Minibinder against a putative quinol monooxygenase: which mutations help, and why

Target (putative quinol monooxygenase from Actinomycetes, possibly one domain of it): MERYVFAKVTARPGNGPALRAAAQRIVPATRAEDGCLAYGLFQSAEDENELWFSARWRDQDALDAHGVSAHVAVWLGEVDRLATGPVQVSVARDVSEGEGE
Starting binder, 64 residues: MSEITAEDTVTIEEDDDGNEYVKYLLTIIKDGEIYSILIEYHDDVDESIESAKRFKELMLEALQ

In silico complex, binder last:
């Protein structure tokens, strides 16, 4: 079953450009992962220090492999250094086609 | 020998509609470096706890 992921993270004051650059570096590697169906990185229009990710994964195994990949490990270290807190990740499913499905 | 410690927290919370969800915080310290992630699972509580347990196991295995 496909997995949808939404995440956000906020840079500490002054670290916005550095955090965005660190986030940008994982995009090509993540898109190349087996089972990555979609991957996007966004900057909040209201807070330049706030970044959002959206992703779609083929299945749970693909999502798990992403979470433990070398490029994500590097990214999490950058988050610890640059951000106000951990990346906040929400795992969701598509409910567009009806309630309770 | 690498020094790896892991701490995690599982919290069951309610949304505005009274539906339970799982917040999972995992912090791993490896050789003085900190890896932290916060995951919210908005699905069945028991399945979410199993997913969190599996993720922790995979992360620890990958960092060995």
């Amino acid at each position: 079953m496909e997995r949808y992921v939404f995440a956000k993270v906020t840079a500490r004051p002054g670290n916005g450009p550095a955090l965005r650059a660190a986030a940008q570096r994982i995009v090509p590697a993540t898109r190349a992962e087996d089972g990555c169906l979609a991957y996007g990185l966004f900057q909040s229009a209201e807070d330049e220090n706030e970044l959002w990710f959206s992703a779609r994964w083929r299945d749970q195994d693909a999502l798990d492999a992403h979470g433990v990949s070398a490029h994500v490990a590097v990214w999490l270290g950058e988050v610890d250094r640059l951000a106000t807190g951990p990346v906040q990740v929400s795992v969701a499913r598509d409910v567009s086609e009806g309630e309770g499905e | 020998m690498s020094e790896i410690t892991a701490e995690d927290t599982v919290t069951i919370e309610e949304d505005d509609d009274g539906n339970e969800y799982v917040k999972y915080l995992l912090t791993i310290i490896k050789d003085g470096e900190i890896y932290s992630i916060l995951i919210e699972y908005h699905d069945d509580v028991d399945e979410s706890i199993e997913s969190a347990k599996r993720f922790k196991e995979l992360m620890l295995e990958a960092l060995q």

Everything here about structure and binding is a computational inference; none of it was observed in an experiment.

The site on the target combined an edge strand with a neighboring helical surface. The binder's third strand ran along target residues Pro86 to Val91, with backbone hydrogen bonds from binder Leu38 and Glu40. Nearby, binder Ile34 lay against target Asp80, Tyr35 against target Ala73 and Leu76, and Ile37 against target Val89. The binder's long helix covered the rest: Arg54 formed salt bridges with target Asp61 and Asp64, Phe55 sat on target Gly67, Leu58 on target Asp64, and Met59 and Ala62 on target Val68. This part of the target is therefore greasy in places and acidic in others.

1. The first variant carried Glu14→Lys and Met59→Leu. Glu14, on the binder's first strand, had no steady contact with the target, while Met59, on the helix, rested on target Val68. The predicted effect was close to neutral, so neither mutation was kept. Leu59 still covered target Val68, and Lys14 touched nothing on the target. The likely reason is that one medium-sized nonpolar side chain replaced another at the only one of the two positions in contact.

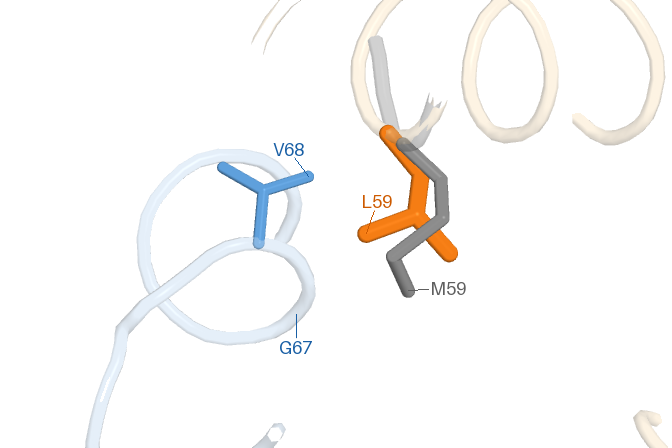
Met59→Leu in the binder, old side chain gray and new one orange, with target Gly67 and Val68 in blue. Each close-up shows one of several predicted models, with close polar atoms joined by dashes; the description keeps to bonds found in a majority of the models.

2. The next variant combined Ile29→Val, Glu40→Asn and Glu47→Asp. Ile29 and Glu47 had no steady target contact. Glu40, on the third strand, paired through its backbone with target Val89 and Val91. Together the mutations were predicted to stabilize the complex, and all three were carried forward. Asn40 kept the backbone pairing and also packed against target Ser90. A small, uncharged polar side chain probably suits that serine, though the variant doesn't separate this mutation from the other two.

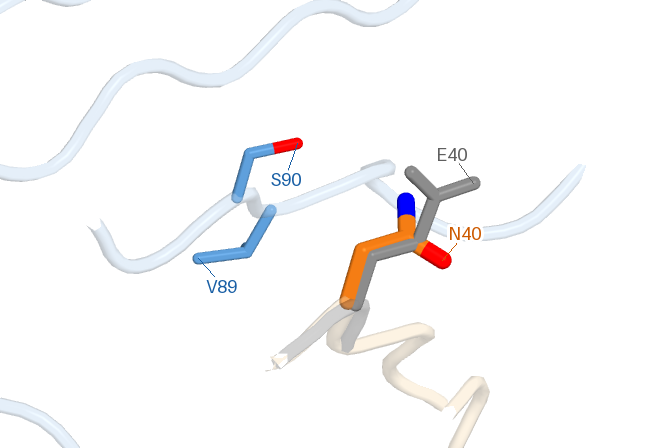
Glu40→Asn in the binder, with target Val89 and Ser90.

3. Ile34→Met and Tyr35→Glu were tried next, both on the third strand. Ile34 packed on target Asp80, and Tyr35 on target Ala73. Predicted affinity fell, and the best design so far stayed as it was. The variant had no reliably modelled interface, so there are no new contacts to interpret. One plausible factor is the swap of a large aromatic ring for a charged side chain beside a nonpolar alanine, but the share due to Met34 is unknown.

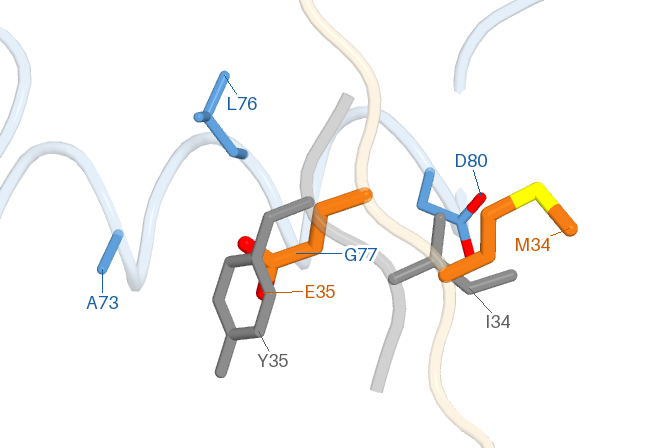
Tyr35→Glu and Ile34→Met in the binder, with target Ala73, Leu76, Gly77 and Asp80.

4. Leu58→Ala was tested alone. Leu58 sat on the helix, with its side chain against target Asp64. The mutation was computed to be unfavorable and was dropped. The model could not place the variant's interface with confidence. Because nothing else changed, the loss belongs to this position: alanine is much smaller, and probably leaves part of the surface beside target Asp64 uncovered.

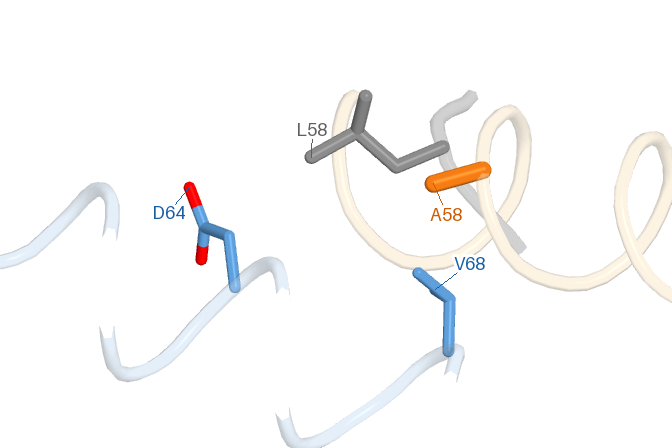
Leu58→Ala in the binder, with target Asp64 and Val68.

5. Three mutations on the third strand came together: Ile34→Leu, Ile37→Pro and Tyr41→Trp. Ile34 touched target Asp80, Ile37 touched target Val89, and Tyr41 had no steady contact in the best design so far. This variant was predicted to destabilize the complex strongly, and it was set aside. No dependable arrangement of the new side chains emerged. Proline is the prime suspect, since it disfavors regular strand structure, but the other two mutations were not tested separately.

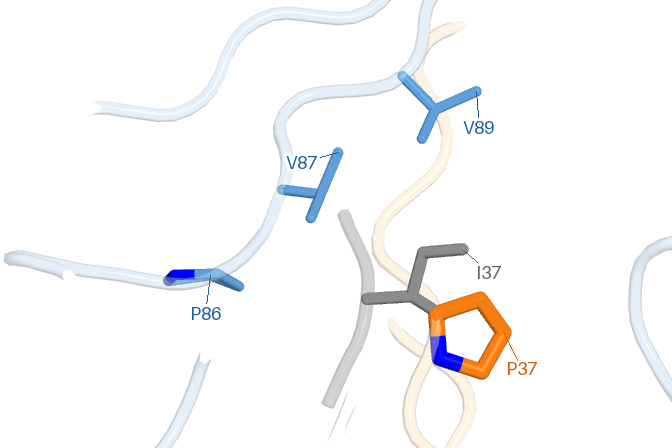
Ile37→Pro in the binder, with target Pro86, Val87 and Val89.

6. Another variant joined Lys23→Thr, Ser36→Arg and Met59→Arg. Lys23 was away from the target, Ser36 made only slight contact with target Leu76, Pro86 and Val87, and Met59 covered target Val68. The predicted effect was negative, and none of the three was kept. The new contacts could not be modelled with confidence. A charged side chain in place of Met59 is a poor match for nonpolar target Val68, which may explain the drop, although the variant can't show which mutation was responsible.

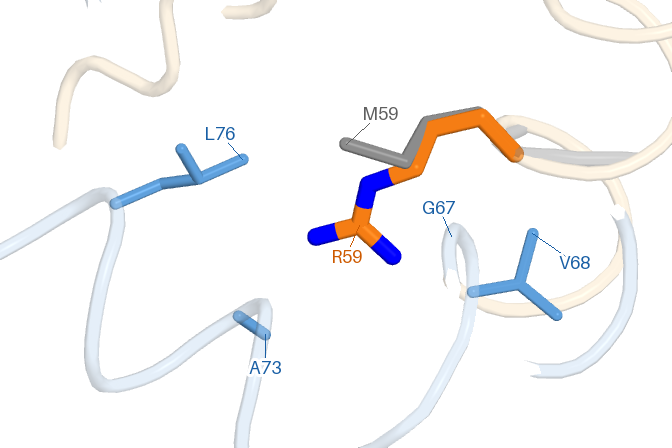
Met59→Arg in the binder, with target Gly67, Val68, Ala73 and Leu76.

7. Ser51→Thr was a single mutation near the start of the binder's helix, where Ser51 had no steady target contact. It was computed to be favorable and was carried forward. Thr51 now packed against target Gln60. The extra methyl group of threonine probably supplies that contact, and with no other mutation present, the gain can be credited to this one.

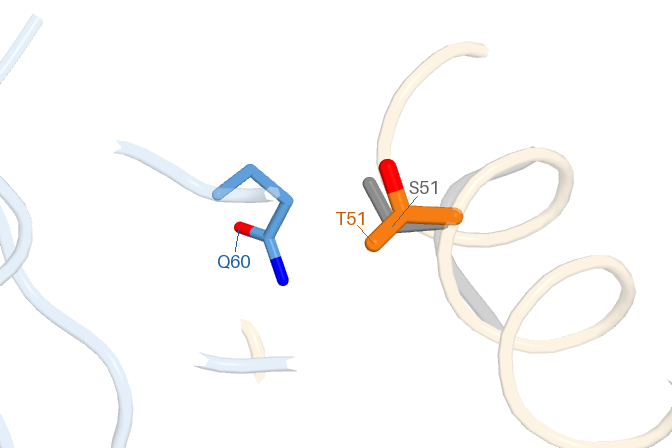
Ser51→Thr in the binder, with target Gln60.

8. Ile28→Val, Glu33→Lys and Glu61→Lys were introduced together. None of the three original residues had a steady contact with the target. Predicted affinity rose, and all three became part of the best design so far. The new residues made no steady contacts either, and Met59 even lost its packing on target Val68, so the contacts do not explain the gain. Exchanging two negative charges for positive ones may improve the general attraction to a target surface that includes Asp61, Asp64 and Asp80.

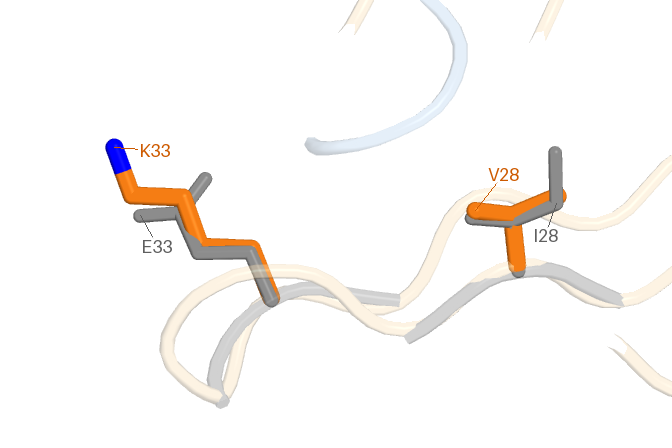
Glu33→Lys and Ile28→Val in the binder, with no target residue close enough to be drawn.

9. The following variant held Ser36→Glu, Leu38→Pro and Lys61→Glu. Ser36 only grazed target Leu76, Pro86 and Val87, and Lys61 touched nothing. Leu38 did much more, pairing through its backbone with target Val87 and Val89 and packing on target Gln88. The complex was predicted to be heavily destabilized, so the mutations were discarded. The model offered no trustworthy new interface. Proline has no backbone N–H to give to a hydrogen bond, which makes Leu38→Pro a likely contributor, while two added negative charges may also have hurt.

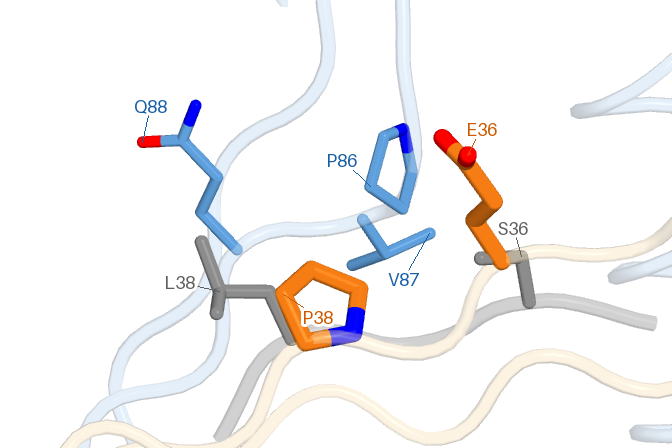
Leu38→Pro and Ser36→Glu in the binder, laid onto the earlier design's pose, with target Pro86, Val87 and Gln88.

10. Asn40→His, Phe55→Leu and Ala62→Pro formed the next set. Asn40 paired through its backbone with target Val89 and Val91, and its side chain hydrogen-bonded to and packed on target Ser90. Phe55 covered target Asp64, Gly67 and Val68, and Ala62 touched target Val68. The set was computed to be very unfavorable and went no further. Its contacts could not be assigned with any confidence. Proline tends to disrupt a helix, and leucine lacks the aromatic ring of Phe55, but the blame can't be divided among the three.

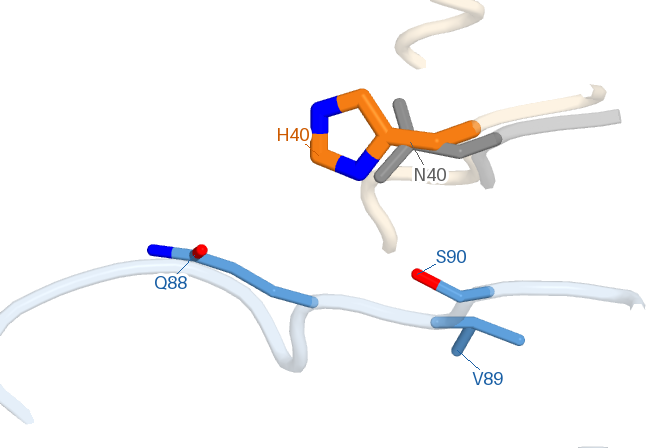
Asn40→His in the binder, with target Gln88, Val89 and Ser90.

11. Asn40→Glu was paired with Lys61→Glu, returning both positions to their starting residues. Asn40 had its backbone pairing and its side-chain contacts with target Ser90, whereas Lys61 had no steady contact. Predicted affinity fell, and asparagine and lysine stayed in place. Glu40 kept the backbone hydrogen bonds to target Val89 and Val91 but lost the contacts with target Ser90, and Glu61 touched nothing. The lost polar contact and the return of negative charge both fit the result, and this variant can't tell them apart.

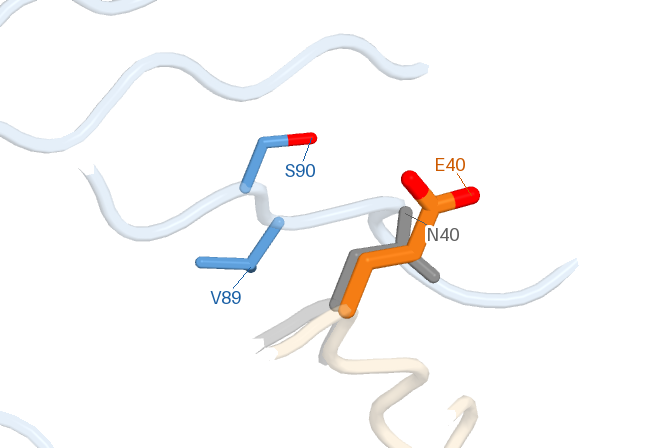
Asn40→Glu in the binder, with target Val89 and Ser90.

12. Leu63→Val was tested by itself near the end of the helix, where Leu63 lightly brushed target Ala73. It was predicted to destabilize the complex and was not kept. Val63 had no steady contact with the target, although Met59 regained its packing on target Val68. The smaller side chain probably reaches less well toward target Ala73, and the recovered Met59 contact did not make up for the change.

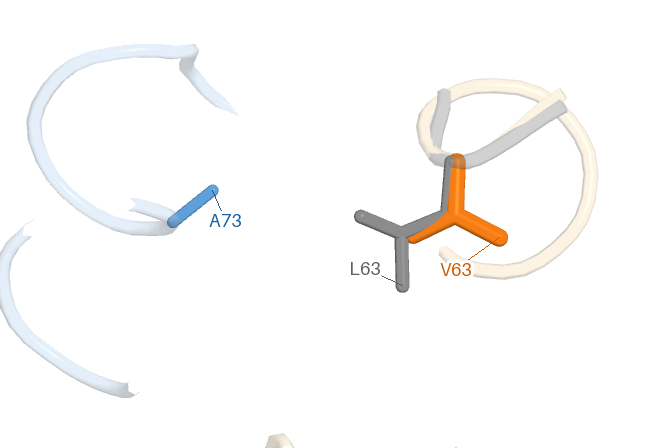
Leu63→Val in the binder, with target Ala73.

13. Ser36→Ile came with Ala62→Asn. Ser36 was in marginal contact with target Leu76, Pro86 and Val87, and Ala62 packed on target Val68. The predicted effect was negative, so the best design so far was unchanged. Yet there were gains: Ile36 packed on target Pro86, Asn62 added a side-chain hydrogen bond to the backbone of target Val68, and Asp43 formed a salt bridge with target Arg93. Against these, Ile34 lost target Asp80, Ile37 moved from target Val89 to target Leu76, and Leu38 lost its backbone hydrogen bond with target Val87. That disturbance along the strand may have outweighed the new contacts.

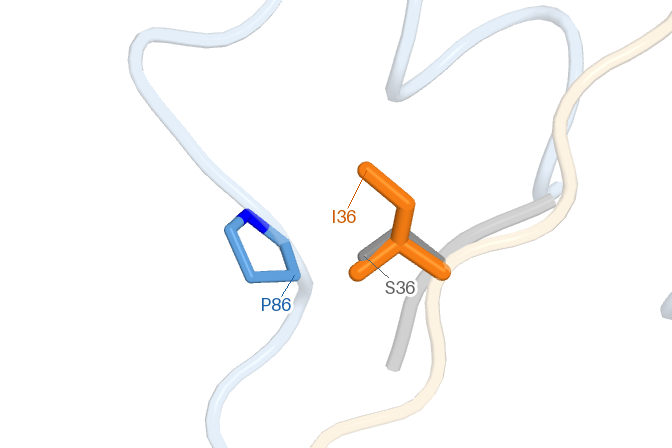
Ser36→Ile in the binder, with target Pro86.

14. Val10→Leu was combined with Ser36→Arg. Val10 was clear of the target, and Ser36 made the same marginal contacts as before. This pair was predicted to stabilize the complex, and both mutations were carried forward. Arg36 packed on target Pro86, Met59 again covered target Val68, and Leu10 touched nothing. Ile36 had also reached target Pro86 in a weaker variant, so that contact alone is not a full explanation; arginine's positive charge near an acidic target surface may add something.

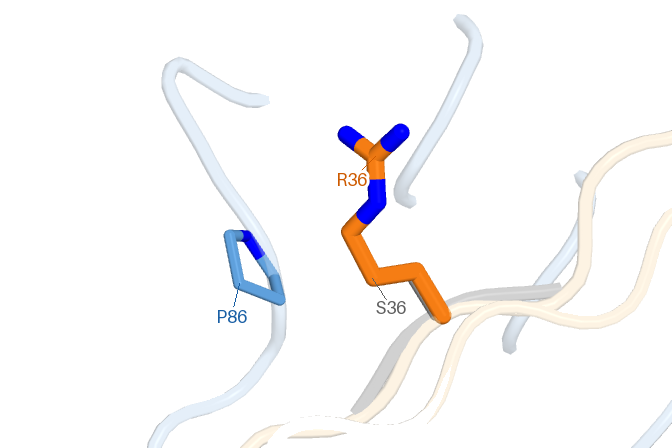
Ser36→Arg in the binder, with target Pro86.

15. Thr11→Ser and Asp46→Glu were tried together, on the first strand and the helix. Neither original residue had a steady target contact. The variant was computed to be roughly neutral, and the mutations were not adopted. Neither new residue met the target. Both swaps kept the general character of the side chain, which fits the lack of a clear effect.

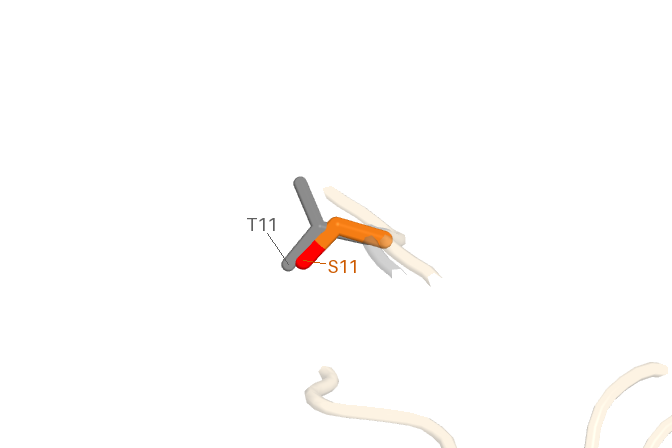
Thr11→Ser in the binder, with no target residue close enough to be drawn.

16. Arg54→His and Phe55→Tyr changed neighboring residues on the helix. Arg54 held a salt bridge with target Asp64, and Phe55 packed on target Asp64, Gly67 and Val68. Predicted affinity fell, and the originals remained. His54 made only slight contact with target Asp64. Tyr55 gained a side-chain hydrogen bond to the backbone of target Gly67 but no longer packed on target Asp64, and Met59 lost target Val68. Histidine is shorter than arginine and often uncharged, so the weakened link to target Asp64 is a reasonable explanation.

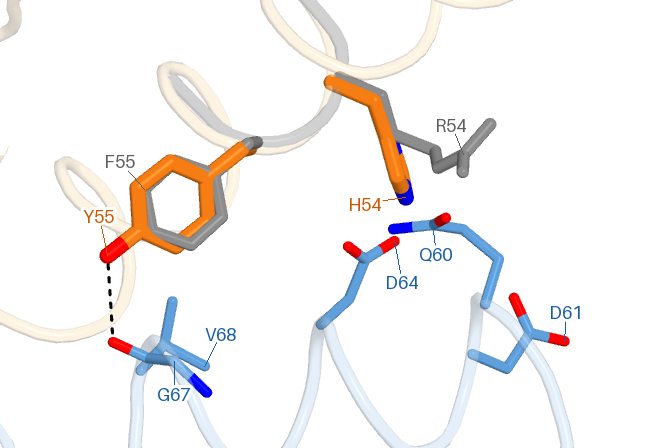
Phe55→Tyr and Arg54→His in the binder, with target Gln60, Asp61, Asp64, Gly67 and Val68.

17. Arg36→Pro, Asp43→Glu and Met59→Ile were combined. Arg36 packed on target Pro86, Asp43 lay at the edge of contact with target Arg3 and Arg93, and Met59 rested on target Val68. The variant was predicted to destabilize the complex severely, and all three mutations were rejected. No credible set of new contacts could be modelled. Proline in the middle of the pairing strand is the likeliest problem, though the other two changes can't be cleared.

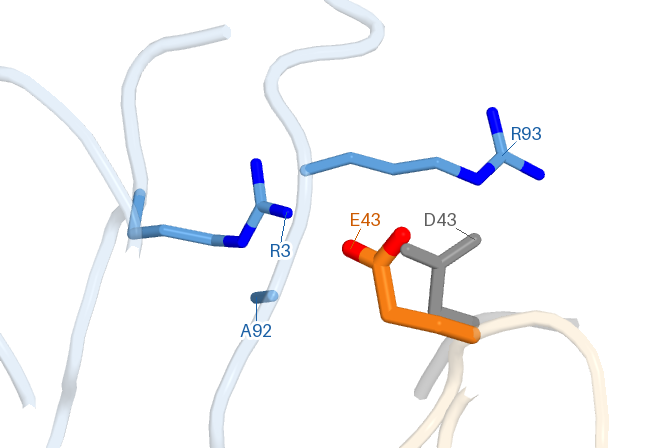
Asp43→Glu in the binder, with target Arg3, Ala92 and Arg93.

The best design overall was the one reached with Val10→Leu and Ser36→Arg, built on the earlier gains. It was predicted to bind far better than the starting design: MSEITAEDTLTIEEDDDGNEYVKYLLTVVKDGKIYRILINYHDDVDDSIETAKRFKELMLKALQ

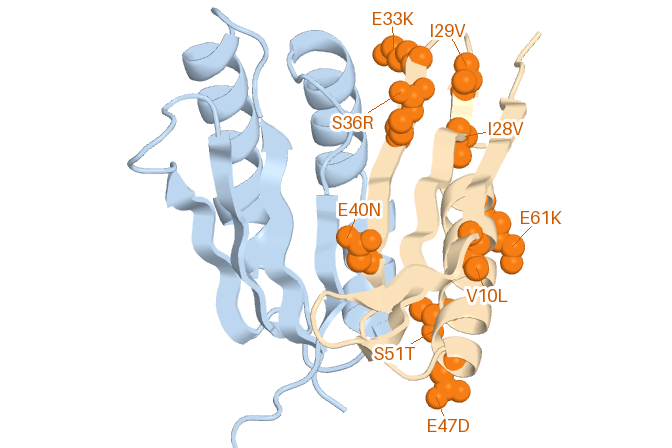
The whole final complex, target pale blue and binder pale orange, with side chains that differ from the start as orange spheres.

What does this target want from a binder? The predictions favor a strand that pairs cleanly with target Val87, Val89 and Val91 through the backbones of binder residues 38 and 40. Each variant that put proline in this strand was predicted to do much worse, always alongside other mutations, so proline is best avoided there. Position 40 appears to prefer asparagine, which can also meet target Ser90. Position 36 did best with arginine over target Pro86, provided the rest of the interface was intact, since the same mutation also appeared in a losing set.

On the helix, the clearest lessons come from single mutations: keep leucine at 58 and 63, and threonine at 51 to reach target Gln60. Position 59 calls for a nonpolar side chain over target Val68; methionine and leucine looked equivalent, while arginine and isoleucine appeared only in losing sets. Arginine at 54 suits target Asp64, and phenylalanine at 55 is the safest choice, though its replacements were never tested alone. Tyrosine at 35 and a small alanine at 62 were likewise best left alone. Finally, the predictions lean toward positive rather than negative charge on the binder near this acidic surface, as at positions 33 and 61, but that rests on grouped mutations without direct contacts.